Q: The target is a Dabb family protein from Lachnoclostridium sp.

Target sequence: MGRVIKKGVAYDTTYCNVSEAEGRTQKENTVIAKKMLEKLLGIVPTLKSLSVKLNHALANQENYDLVLISEFDNLEALQEYIVHPAHKEVSDFIGKVREKRACIDFEI

Starting minibinder: RKWIRIEVDAGPNVSDETLQQYQLALEGIAEIMSSDRSLEEKRELFRRILEEFRRKGMTKAAELLEFLFRVFFQ

Predicted structure:
Amino acid sequence: MGRVIKKGVAYDTTYCNVSEAEGRTQKENTVIAKKMLEKLLGIVPTLKSLSVKLNHALANQENYDLVLISEFDNLEALQEYIVHPAHKEVSDFIGKVREKRACIDFEI
Amino acid sequence: RKWIRIEVDAGPNVSDETLQQYQLALEGIAEIMSSDRSLEEKRELFRRILEEFRRKGMTKAAELLEFLFRVFFQ
Repeated sequence: MGRVIKKGVAYDTTYCNVSEAEGRTQKENTVIAKKMLEKLLGIVPTLKSLSVKLNHALANQENYDLVLISEFDNLEALQEYIVHPAHKEVSDFIGKVREKRACIDFEI
Repeated sequence: RKWIRIEVDAGPNVSDETLQQYQLALEGIAEIMSSDRSLEEKRELFRRILEEFRRKGMTKAAELLEFLFRVFFQ
């Protein structure tokens, strides 16, 4: 347990959040994120297609964890997805466990 | 026509240099896939980008490109 966690007796909420993060590996959090993302297909009406791929379980820790590819009918649909409450909930979880992100949006 | 979002999530052990290389890879693919070239031309250009990343020693970003190649061309 890190020094932050030991000093969190006065931080009950912090202990719960940090303990759950410390009790799960990066790979475990990535699997949870994948499952949350996949549920969005049934919830967000403008999301036409979603592919989520985890890097190999034995992959280099200095490489990416997860790649997400999503498809939309038009730019307005993409923008509605970005602000959708269900997507924001997943994005908030990923933000807690993700340190770094690369992203691009384009039309084909 | 359709809109595509590609997101790559990484943990703290990924260097800023590697993250920048992911971004460069995504930008290259977006330019290729959004062009009005034929599918076969896009496949060849994508292959050339992958070779360039390998030649420059950007092996982590090359692994990302290998996955994306399978998604768009399989």

A: All structures and binding effects here are computed, and would take experiments to confirm.

Q: The binder's Arg1 lies against the target's Glu107 and forms a salt bridge with it. What does arginine 1 to glutamine do?

A: Predicted affinity is essentially unchanged, so the starting design stays. Gln1 only grazes the target, which suggests that this salt bridge at the chain's tip contributes little.

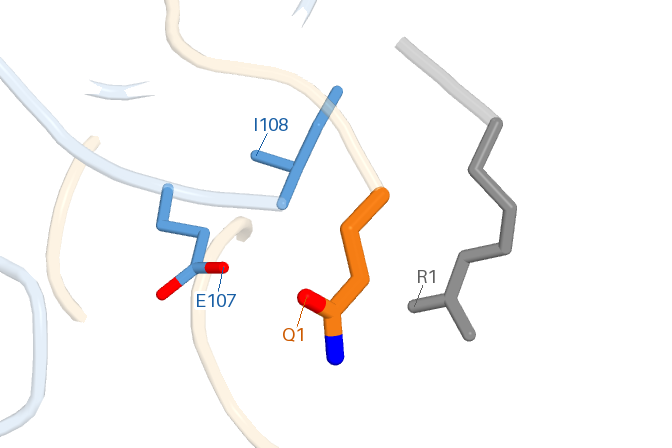
Arginine 1 to glutamine near the target's Glu107 and Ile108, with the old side chain gray, the new one orange and target residues blue. Each close-up shows one of several predicted models, with close polar atoms joined by dashes; only those that persist from model to model count as bonds in the text.

Q: And serine 15 to glutamine, where a binder loop brushes the target's Lys100?

A: The design is predicted to bind about as well and is set aside. The longer side chain still hardly reaches Lys100.

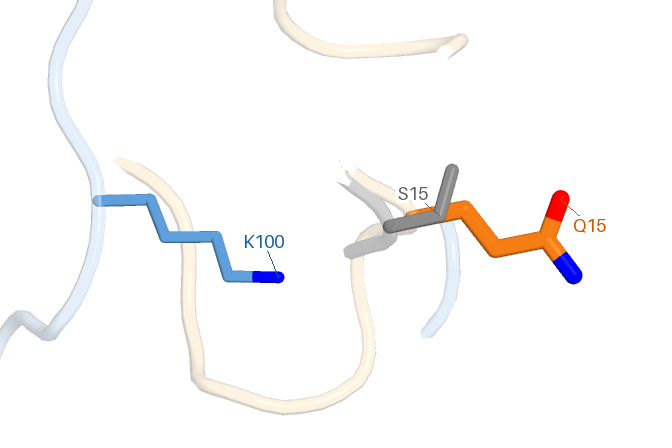
Serine 15 to glutamine beside the target's Lys100.

Q: Leu19, in the binder's first helix, rests on the target's Lys100 and Arg101. What about leucine 19 to asparagine?

A: Predicted affinity increases, making this the best design so far. Asn19 keeps the Lys100 contact and hydrogen-bonds to the backbone of Arg101, while the binder's Gln23 gains contact with the target's Ala102. An amide probably suits this spot because it can satisfy a polar backbone group, which leucine's side chain cannot.

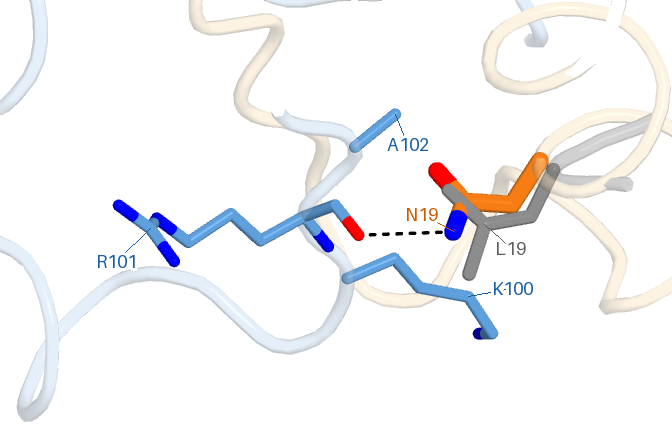
Leucine 19 to asparagine by the target's Lys100, Arg101 and Ala102.

Q: Further along that helix, Leu26 sits on the target's Ala102, Cys103 and Ile104. How does leucine 26 to methionine fare?

A: It is predicted to bind far more weakly and is dropped. Met26 touches the same residues, so its contacts do not explain the loss. Leucine's branched shape may fit better than a longer, more flexible chain.

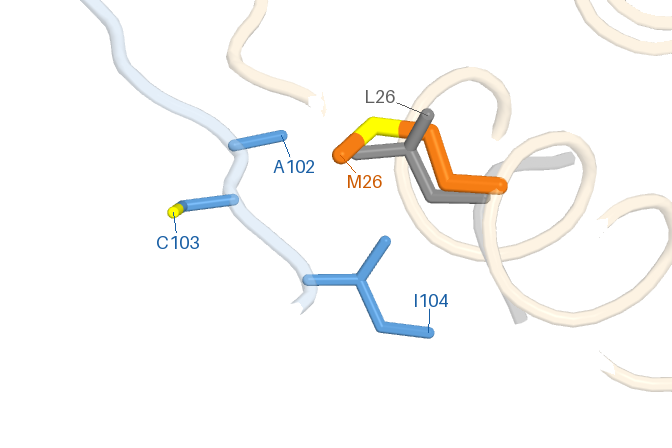
Leucine 26 to methionine against the target's Ala102, Cys103 and Ile104.

Q: Trp3, on the binder's first strand, touches the target's Asn74, Leu75, Asp105, Phe106 and Glu107, and its backbone bonds to Phe72. What follows from tryptophan 3 to asparagine?

A: The substitution is predicted to weaken binding and is not kept. Asn3 retains the backbone bond and touches Phe72, Asn74 and Leu75, but loses Asp105, Phe106 and Glu107. It seems to take a broad ring to span both sides.

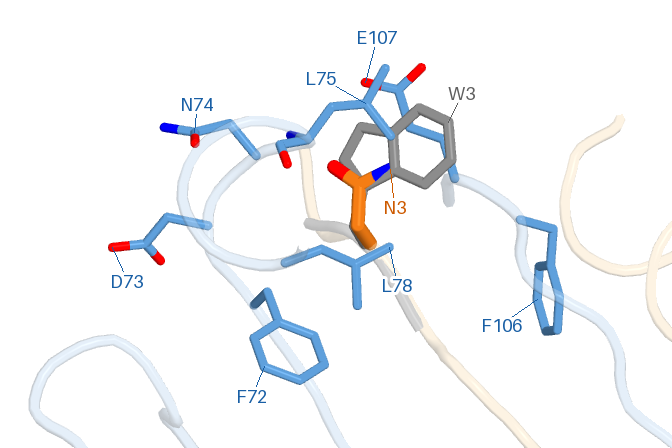
Tryptophan 3 to asparagine among the target's Phe72, Asn74, Leu75, Phe106 and Glu107.

Q: Next door, the binder's Lys2 touches the target's Glu71 and Ile108, with a salt bridge to the former and a backbone bond to the latter. What about lysine 2 to tryptophan?

A: Predicted affinity decreases, so lysine stays. Trp2 preserves the packing and backbone bond but cannot form the salt bridge, which is the likely cost.

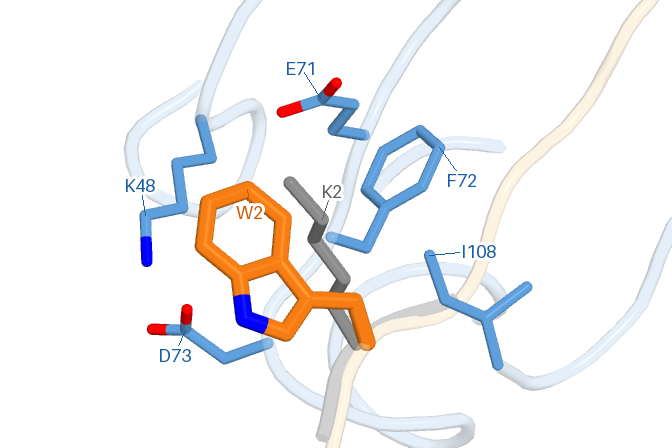
Lysine 2 to tryptophan near the target's Glu71 and Ile108.

Q: Glu27, in the binder's first helix, leans on the target's Ile104. What does glutamate 27 to asparagine change?

A: Predicted binding holds level, and the substitution is not adopted. The shorter Asn27 nearly loses Ile104, but the binder's Ile6 picks up that contact, perhaps compensating.

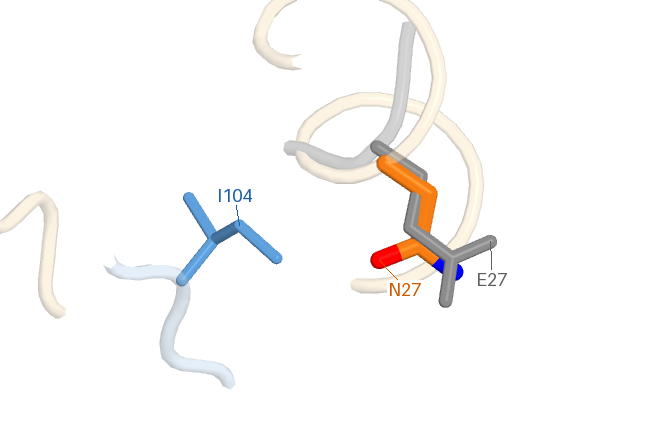
Glutamate 27 to asparagine beside the target's Ile104.

Q: The binder's Asn19 touches the target's Lys100 and bonds to the Arg101 backbone. What happens with asparagine 19 to tryptophan?

A: This design is predicted to bind more weakly, so asparagine remains. Trp19 covers Lys100, Arg101 and Ala102, but the hydrogen bond disappears, as does the one from the binder's Val14 to Lys100. Despite new packing elsewhere, bulk appears a poor substitute for those bonds.

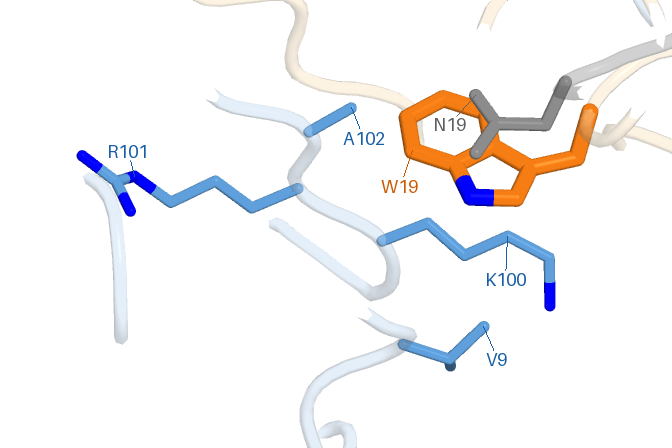
Asparagine 19 to tryptophan by the target's Lys100, Arg101 and Ala102.

Q: Asn13, in a binder loop, skims the target's Gln61 and Glu62. And asparagine 13 to aspartate?

A: There is no clear shift in predicted affinity, and Asn13 stays. Asp13 lies against Glu62 despite their like charges, possibly because water screens them.

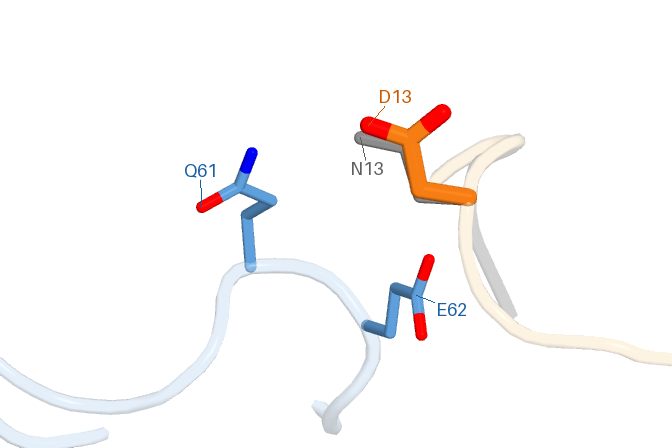
Asparagine 13 to aspartate near the target's Gln61 and Glu62.

Q: Ile4, on the binder's first strand, contacts the target's Glu71, Phe106 and Ile108, with a backbone bond to Phe106. What about isoleucine 4 to valine?

A: It is predicted to bind similarly and is not carried forward. Val4 loses Glu71 but keeps the rest, and the binder's Phe72 now reaches the target's Ile108. A smaller branched hydrophobic residue apparently suffices.

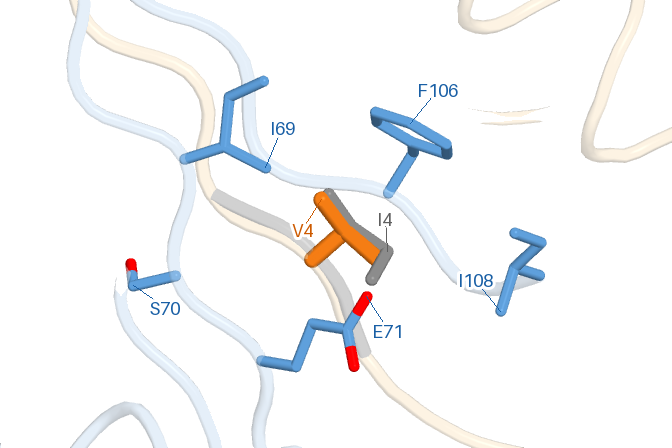
Isoleucine 4 to valine among the target's Glu71, Phe106 and Ile108.

Q: The binder's Ser34, in the first helix, only just reaches the target's Glu107 and Ile108. What does serine 34 to histidine do?

A: Predicted affinity stays about the same, so serine is retained. His34 hydrogen-bonds to the Glu107 backbone, but this may do little more than replace a bond to water.

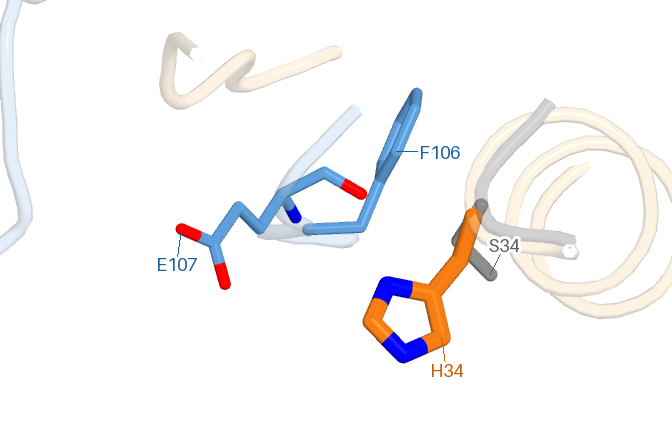
Serine 34 to histidine near the target's Phe106 and Glu107.

Q: Returning to the binder's Ile4, against the target's Glu71, Phe106 and Ile108, what about isoleucine 4 to aspartate?

A: Predicted affinity decreases sharply, and the design is discarded. No reliable bound arrangement emerges, so its contacts are unknown. A negative charge among hydrophobic residues and near Glu71 is plausibly costly, and aspartate also suits strands less than isoleucine or valine does.

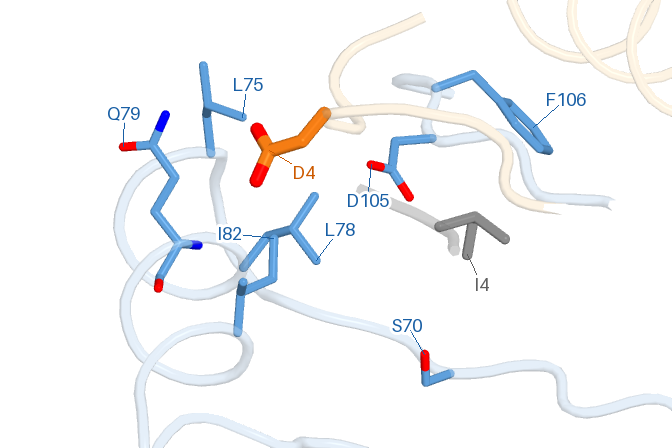
Isoleucine 4 to aspartate, overlaid on the earlier design's pose, with the target's Ser70, Leu75, Asp105 and Phe106.

Q: The binder's loop residue Val14 touches the target's Asn63, and its backbone bonds to Lys100. How does valine 14 to threonine compare?

A: Binding is predicted to be comparable, and valine stays. Thr14 keeps the Lys100 bond and hydrogen-bonds to the backbone of Glu62 and Asn63, seemingly an even trade for valine's packing.

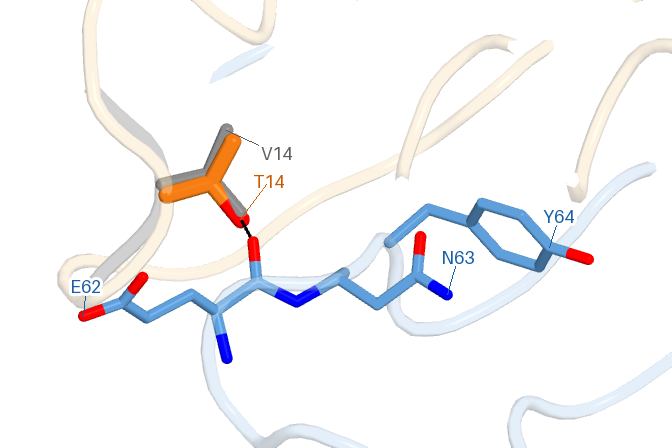
Valine 14 to threonine by the target's Glu62, Asn63 and Tyr64.

Q: Val71, in the binder's third helix, rests on the target's Ile69. What about valine 71 to arginine?

A: Predicted binding hardly moves, so it is not adopted. Arg71 still contacts Ile69, perhaps through its hydrocarbon stem.

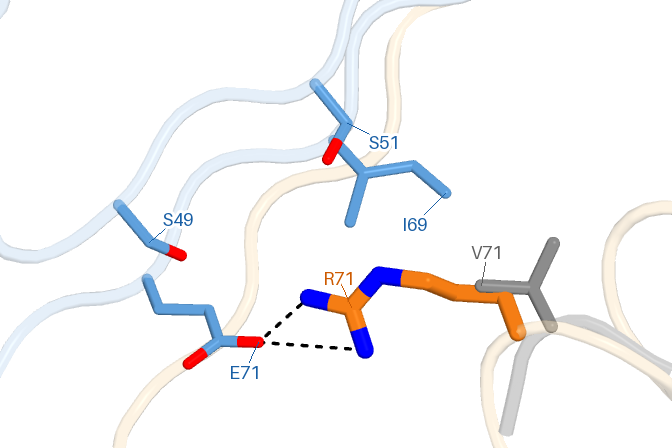
Valine 71 to arginine near the target's Ser51, Ile69 and Glu71.

Q: What does leucine 26 to glutamine do, where the binder's leucine covers the target's Ala102, Cys103 and Ile104?

A: It is predicted to weaken binding greatly, and leucine stays. The model cannot place this binder with confidence. A polar amide probably suits this hydrophobic patch poorly, though the methionine result suggests shape matters too.

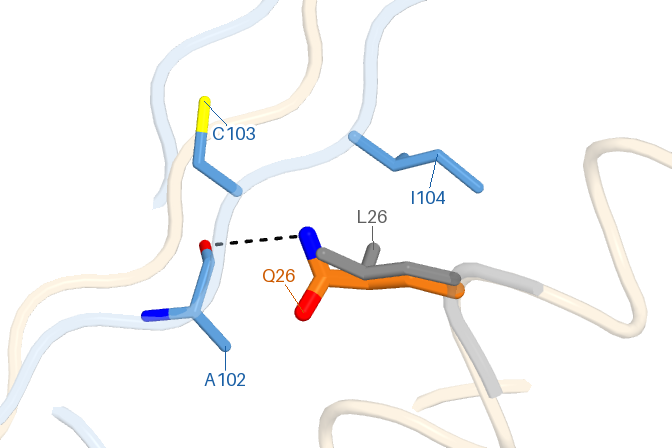
Leucine 26 to glutamine against the target's Ala102, Cys103 and Ile104.

Q: In the best design so far, Asp16 of the first helix makes only glancing contact with the target's Lys100. And aspartate 16 to glutamate?

A: Predicted affinity is much the same, so aspartate remains. Glu16 reaches far enough to lie against Lys100, but forms no salt bridge.

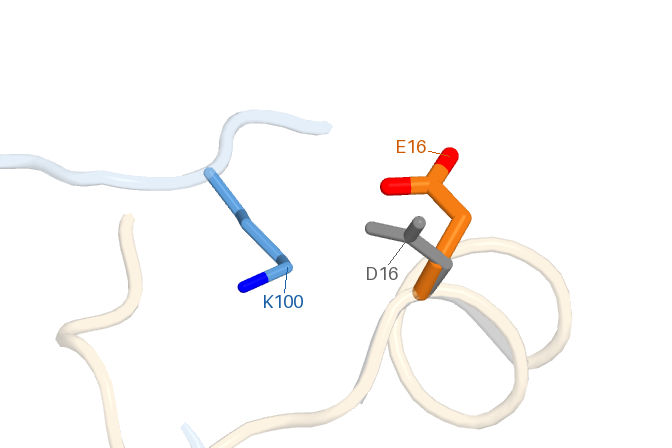
Aspartate 16 to glutamate beside the target's Lys100.

Q: Asp9, on the binder's first strand, touches the target's Leu66 and Arg98, with backbone bonds to Asp65 and Leu66. What about aspartate 9 to leucine?

A: This design is predicted to bind more tightly and becomes the best so far. Leu9 keeps the backbone bonds and the Leu66 contact, and exchanges Arg98 for Ile94 and Arg101. Leu66 and Ile94 offer a nonpolar surface that likely suits leucine better than a carboxylate.

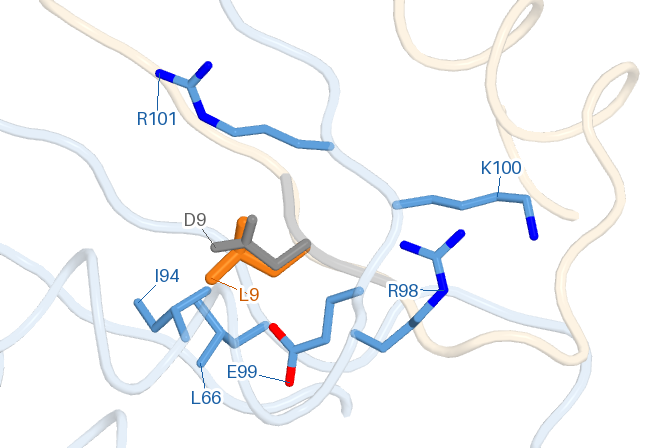
Aspartate 9 to leucine among the target's Leu66, Ile94, Arg98 and Arg101.

Q: The neighboring binder residue, Ala10, has a backbone bond to the target's Lys100. What does alanine 10 to valine do?

A: The substitution is predicted to weaken binding and is left out. Val10 presses against Tyr64 and Lys100, but the backbone bond is lost. The extra bulk may push the strands apart.

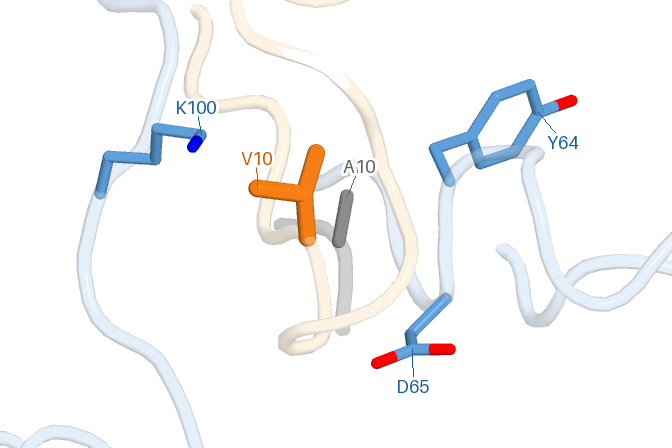
Alanine 10 to valine near the target's Tyr64, Asp65 and Lys100.

Q: Which design is best overall?

A: The one combining leucine 19 to asparagine with aspartate 9 to leucine, predicted to bind far more tightly than the start, with a confidently modelled interface.

Final sequence: RKWIRIEVLAGPNVSDETNQQYQLALEGIAEIMSSDRSLEEKRELFRRILEEFRRKGMTKAAELLEFLFRVFFQ

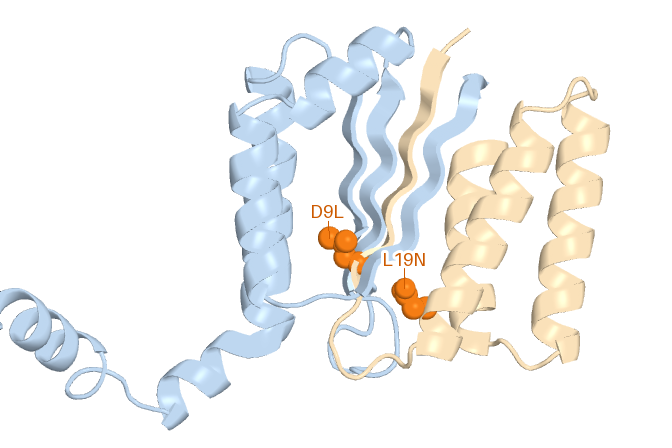
The final complex, with the target pale blue, the binder pale orange and the side chains that differ from the start as orange spheres.

Q: What does this target want from a binder?

A: The predictions favor a strand, binder residues 2 to 10, whose backbone pairs with the target on both sides, along Asp65 to Phe72 and Lys100 to Ile108. On it they favor lysine at 2 for the target's Glu71, a broad ring at 3, isoleucine or valine at 4 against Phe106 and Ile108, leucine at 9 against Leu66 and Ile94, and a small residue at 10. From the first helix, they favor a compact hydrogen-bonding residue at 19 for the Arg101 backbone and leucine at 26 over Ala102 to Ile104.

They argue against negative charge at 4, methionine or glutamine at 26, shrinking 3, giving up the salt bridge at 2, and bulk at 10 or 19, where extra packing comes with lost hydrogen bonds. Binder positions 1, 13 to 16, 27, 34 and 71 tolerate the substitutions tried, with no clear predicted gain.